Editing a nanobody against a DUF5615 domain-containing protein

The target is a DUF5615 domain-containing protein from a Poribacteria bacterium.

Target sequence: MRPRFLLDEDMDPEVRVHLQKKQPKIEVLVIGDPGVPPKSTPDPIILEWIERNNYILVTNNRKTMPGHFENHLKTGGHVPGILIFRKKYAIRPILEMLEIIWAASDAEEYRNKIEYLPL

Starting nanobody, numbered sequentially along the chain: QVQLVESGGGLVQPRGSLRLSCAASGFDIRYAAMSWYRQAPGKEREMVSTIILIIGSTNYSDSVKGRFTISRDNAKNTVYLHMNSLKPEDTAVYYCNAYRPSGNPWGQGTQVTVSS

Every structure and outcome here is a computed prediction, not a laboratory measurement.

Round 1 makes the edit G103->D in the binder's CDR3, where the glycine has no steady contact with the target. Predicted binding goes up, and the edit is carried forward. The aspartate makes no steady contact either. Elsewhere, binder I55 gains packing against target L117, and binder S57 loses its hydrogen bond to target E109. Any benefit is probably indirect.

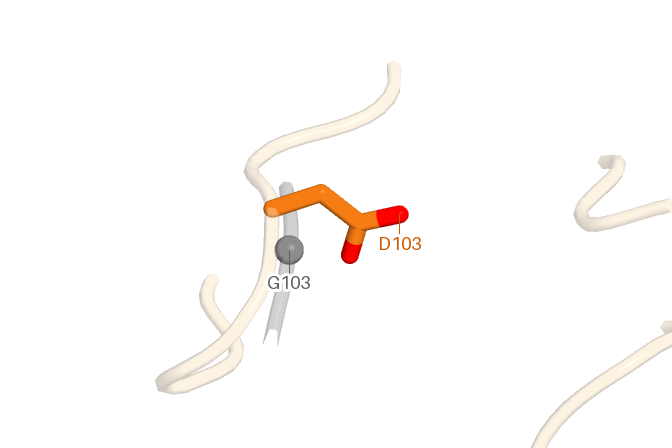
G103->D, with the old side chain in gray and the new in orange; target residues, blue in close-ups, are too distant to be drawn here. Each close-up shows one of several predicted models, with close polar atoms joined by dashes; the text counts only contacts that most of the models share.

Round 2 tries I54->N in CDR2. The isoleucine rests against target M97, I100 and P118, and its backbone hydrogen-bonds to the backbone of target L119. In silico, the edit should lower affinity sharply, and it is dropped. No reliable bound arrangement emerges. A polar amide is probably a poor partner for this nonpolar patch, which offers little in return for the water it must shed.

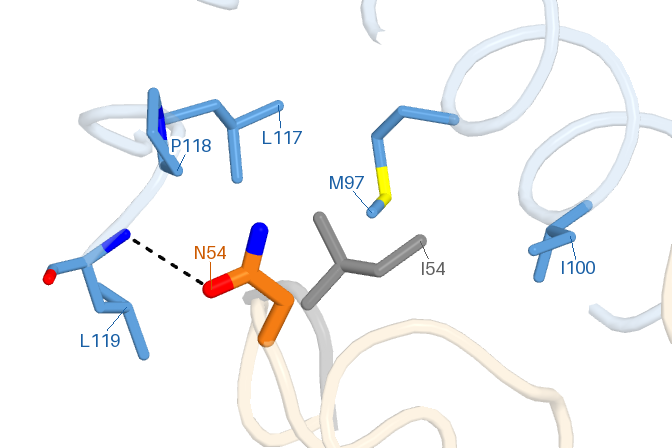
I54->N among target M97, I100, L117, P118 and L119.

Round 3 tests R100->T in CDR3, replacing an arginine with no lasting target contact. Placed in the running best, the edit seems favorable to predicted binding, and it is kept alongside G103->D. The threonine has no lasting contact either, so the contacts do not explain the gain.

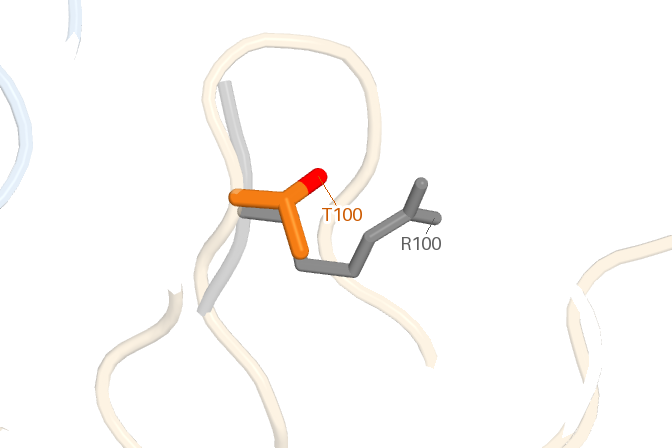
R100->T, with no target residue near enough to be drawn.

Round 4 introduces I55->R in CDR2, where the isoleucine lies against target Y110 and L117. With this edit, the nanobody is predicted to become a much weaker binder, so I55 stays. The variant cannot be placed on the target with confidence. A long, charged side chain likely suits these aromatic and aliphatic neighbors less well than a compact hydrophobic one.

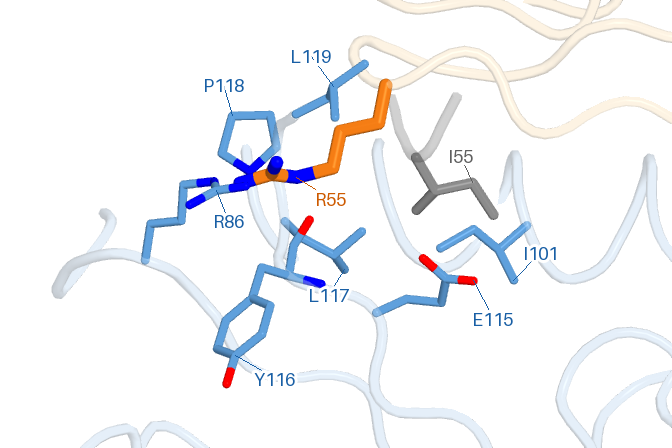
I55->R laid onto the earlier design's pose, with target R86, I101 and E115 through L119.

Round 5 makes the edit I52->F in CDR2. The isoleucine contacts target A104 and S105, at the end of a helix. Predicted binding goes down steeply, and the edit is discarded. No dependable pose is found. Such small target residues may let the helix come close to the binder, leaving too little room for a rigid ring.

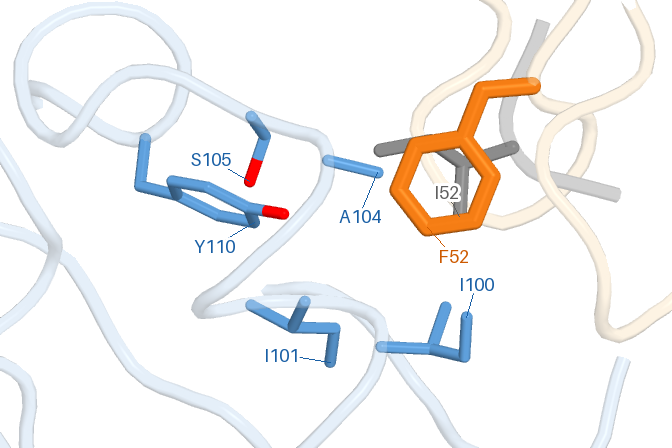
I52->F beside target I100, I101, A104, S105 and Y110.

Round 6 tries G56->I at a CDR2 glycine that only grazes target L119. By computation, the edit should greatly lower affinity, and the glycine is retained. The isoleucine finds no steady partner, although binder S57 regains its hydrogen bond to target E109. The contacts do not account for the loss; the loop may need a backbone shape that is easy for glycine and hard for a branched residue.

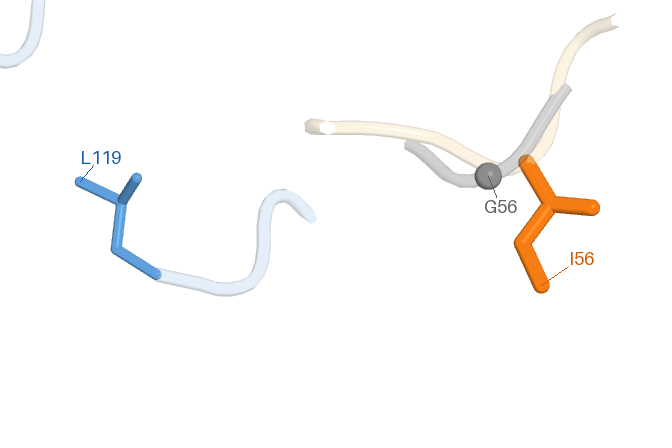
G56->I near target L119.

Round 7 tests Y99->H in CDR3. The tyrosine hydrogen-bonds to target E99 and packs against target E99, I100 and A103. In the running best, the edit appears strongly unfavorable to modelled binding and is not kept. Histidine holds on to the A103 contact alone. Its shorter side chain probably cannot reach the carboxylate or cover the helix surface as tyrosine does.

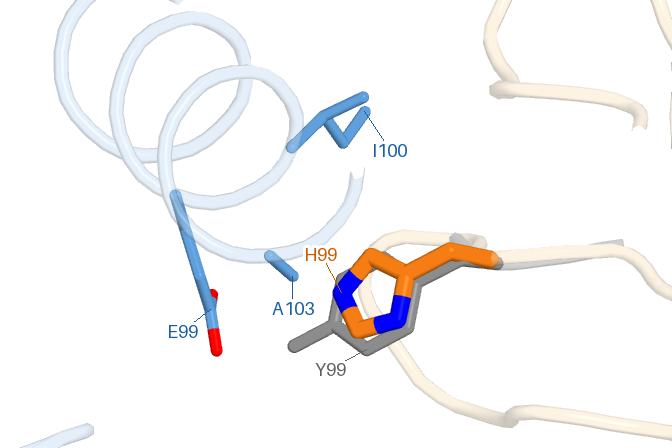
Y99->H facing target E99, I100 and A103.

Round 8 introduces S57->A in CDR2, where the serine brushes target E109. Once it is in place, the nanobody is expected to bind more weakly, so S57 remains. Alanine has no steady target contact. The serine hydroxyl bonds to E109 in some of the other modelled complexes, so even an intermittent polar interaction may be useful.

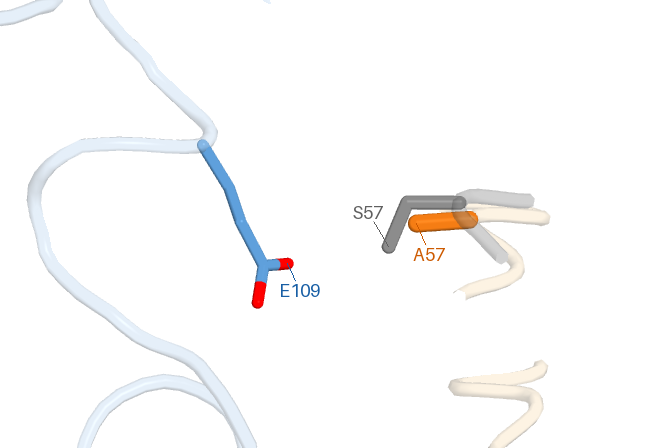
S57->A near target E109.

Round 9 makes the edit P101->Y in CDR3. The proline sits against target E96 and I100, and its backbone hydrogen-bonds to target K22. Computed binding falls a long way, and the edit is set aside. Tyrosine keeps the backbone bond and touches target K22, R92, L95, E96 and E99, but not I100; binder S57 also regains its bond to target E109. The wider footprint does not explain the result, though fitting a bulky ring against the helix may cost more than the contacts return.

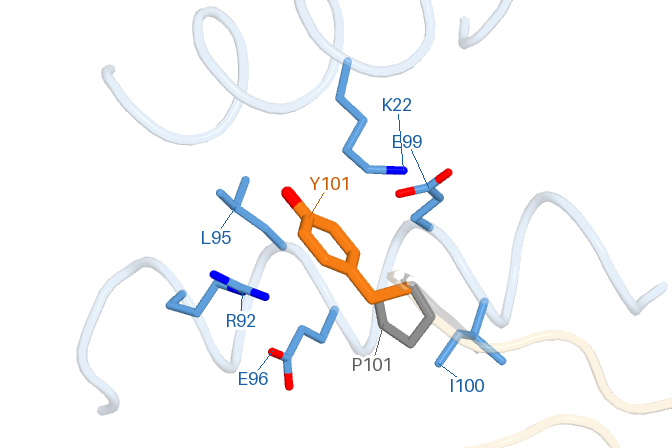
P101->Y with target K22, R92, L95, E96, E99 and I100.

Round 10 tries I52->W, replacing the CDR2 isoleucine that meets target A104 and S105. In silico, this should cut affinity severely, and the running best is unchanged. The prediction gives no trustworthy complex. Tryptophan is larger still than phenylalanine, which supports the idea that space here is limited.

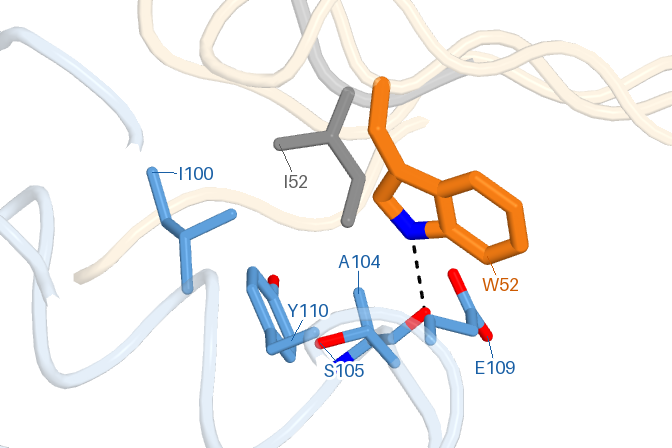
I52->W beside target I100, A104, S105, E109 and Y110.

Round 11 tests A33->G in CDR1, where the alanine lightly touches target I100 and A104. The edit seems highly unfavorable to predicted binding and is left out. The bound position becomes uncertain. Slight as its contact is, the methyl group may fill a small gap, or alanine may hold the backbone steadier than glycine can.

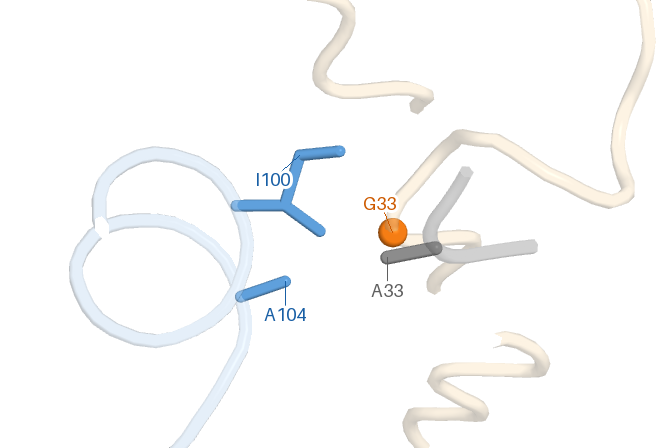
A33->G near target I100 and A104.

Round 12 introduces I54->F, at the CDR2 isoleucine that contacts target M97, I100 and P118 and shares a backbone hydrogen bond with target L119. The nanobody is predicted to become a much tighter binder, and the edit joins G103->D and R100->T in the running best. Phenylalanine preserves all those interactions and also reaches target I101 and L117. The ring probably fills the hydrophobic patch between the target's helix and strand more fully, consistent with the loss predicted for polar asparagine.

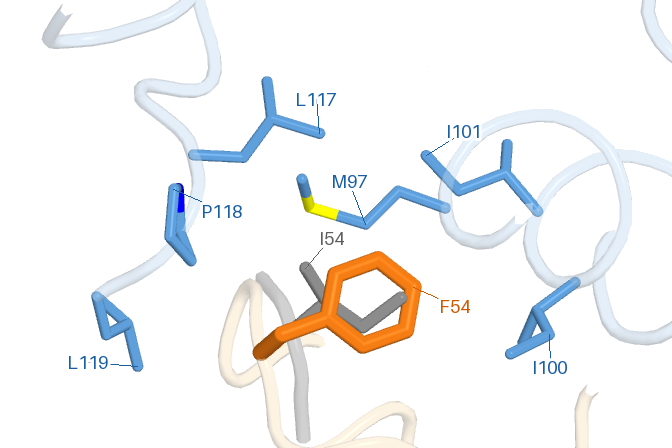
I54->F among target M97, I100, I101, L117, P118 and L119.

Round 13 makes the edit I52->W with F54 now present in the binder. In this design the isoleucine packs against target A104. Predicted binding goes far down, and I52 is retained. Again there is no convincing pose, suggesting that the nearby edit has opened no room for a large ring.

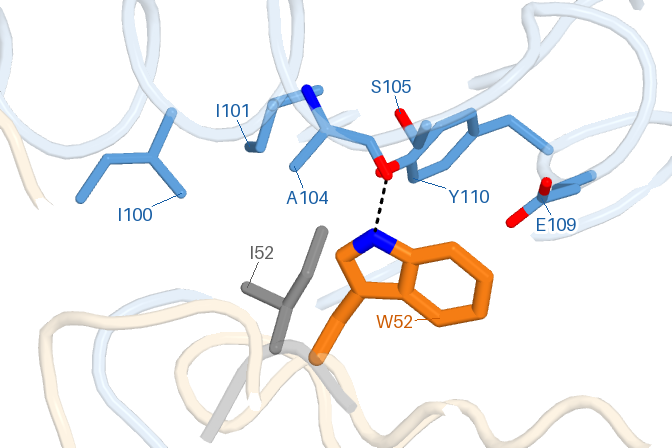
I52->W with target I100, I101, A104, S105, E109 and Y110.

Round 14 tries P101->D in CDR3. The proline still contacts target E96 and I100, with its backbone bonded to target K22. The edit should lower computed affinity substantially, and it is dropped. Aspartate lies against E96, and both the K22 bond and the I100 contact disappear. Repulsion between the neighboring negative charges is a likely cause.

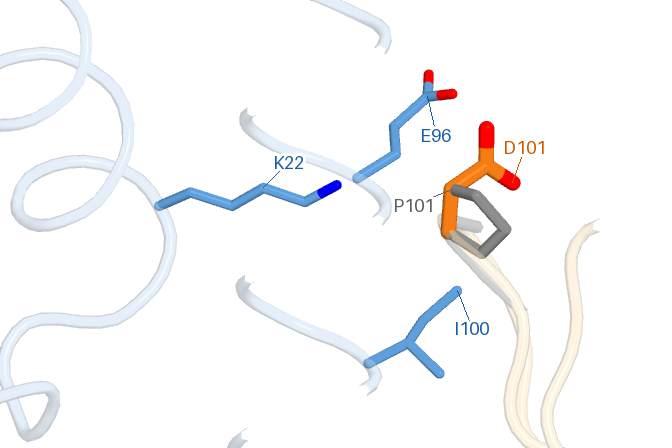
P101->D beside target K22, E96 and I100.

Round 15 tests A33->M, at the CDR1 alanine in marginal contact with target I100 and A104. Placed in the running best, it looks very unfavorable to modelled binding, so alanine stays. The variant has no reliable placement on the target. Methionine may overfill the space; taken with the glycine result, this suggests a site sized for about a methyl group.

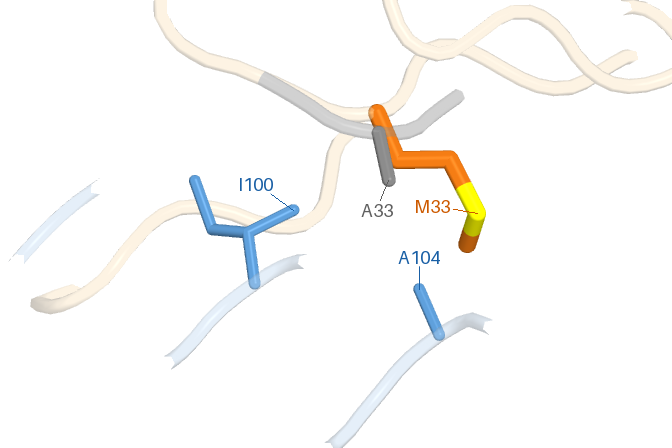
A33->M near target I100 and A104.

Round 16 introduces L53->F in CDR2, where the leucine just skims target L119. The nanobody becomes a weaker binder in the prediction, and the edit is not carried forward. Phenylalanine makes the same faint contact, while neighboring binder F54 loses its packing against target L117. The ring may shift the loop without adding a useful interaction of its own.

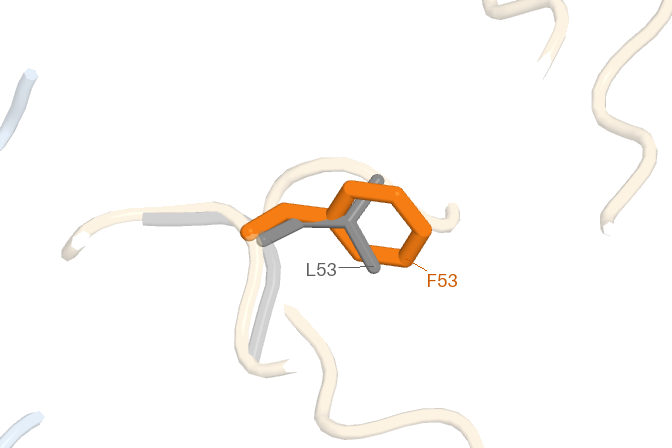
L53->F, with no target residue near enough to be drawn.

Round 17 makes the edit T50->Y at a CDR2 threonine that scarcely reaches target A104. Predicted binding goes down, and the threonine is kept. Tyrosine packs against target S105 and E109, but binder N59 loses the hydrogen bond it makes to E109 in the running best. The ring plausibly displaces a polar interaction worth more than the added packing.

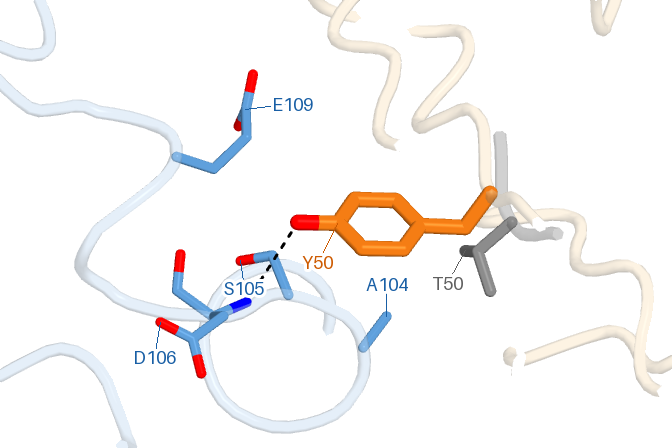
T50->Y with target A104, S105, D106 and E109.

Round 18 tries P101->S, replacing the CDR3 proline that rests on target E96 and I100 and bonds through its backbone to target K22. In silico, the edit should leave affinity about the same, and the running best keeps its proline. Serine retains the K22 bond and the E96 contact but not the I100 contact, while binder I52 gains packing against target I101. A small, uncharged residue seems to be enough here, even without the proline ring.

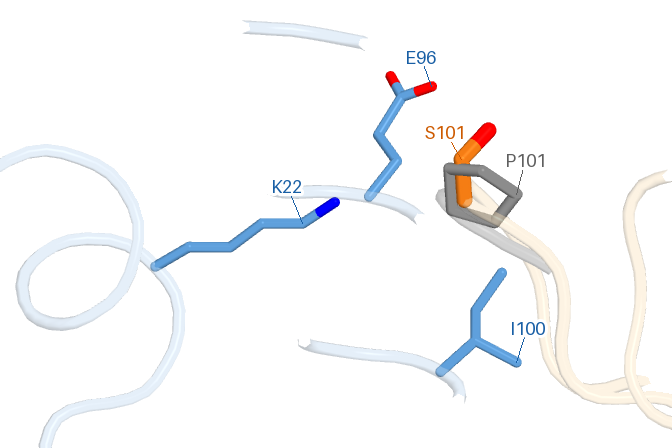
P101->S beside target K22, E96 and I100.

The best design overall carries I54->F, R100->T and G103->D. It is predicted to bind far better than the starting nanobody, and its interface is modelled with confidence.

Final sequence: QVQLVESGGGLVQPRGSLRLSCAASGFDIRYAAMSWYRQAPGKEREMVSTIILFIGSTNYSDSVKGRFTISRDNAKNTVYLHMNSLKPEDTAVYYCNAYTPSDNPWGQGTQVTVSS

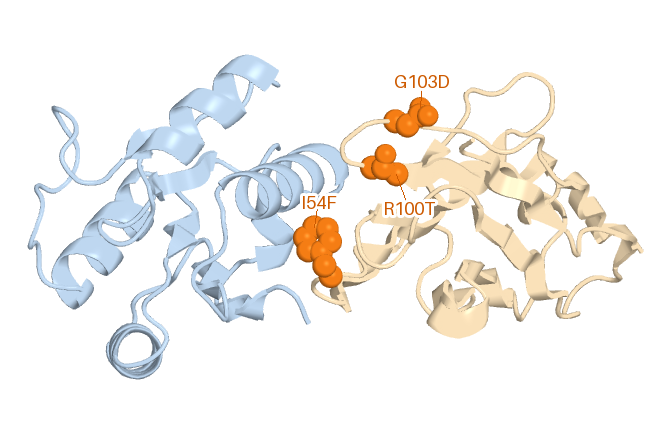
The whole final complex, with the target in pale blue, the binder in pale orange and the side chains that differ from the start as orange spheres.

Against this target, the predictions favor a hydrophobic CDR2 with closely fitted side chains. Binder position 54 does best with phenylalanine among the residues tried, covering target M97, I100, I101, L117 and P118 while its backbone bonds to target L119. Binder I55 extends that nonpolar surface over target I101, Y110 and L117. Binder position 52 favors isoleucine over aromatic rings against target A104, and CDR1 position 33 favors alanine over both a smaller and a larger residue.

Around that core, the predictions favor keeping the polar interactions. Binder Y99 bonds to target E99 while lying on target I100 and A103. Binder N59 bonds to target E109, and serine is preferred to alanine at nearby binder position 57. Binder position 101 suits a small, neutral residue, proline or serine, whose backbone bonds to target K22. Binder T100 and D103 are also favored, for reasons the contacts do not reveal.

The binder edits to avoid, by these predictions, are polar or charged replacements like asparagine at 54 and arginine at 55, aromatic rings at 50, 52, 53 or 101, a bulky branched residue in place of G56, histidine in place of Y99, and a negative charge at 101 next to target E96.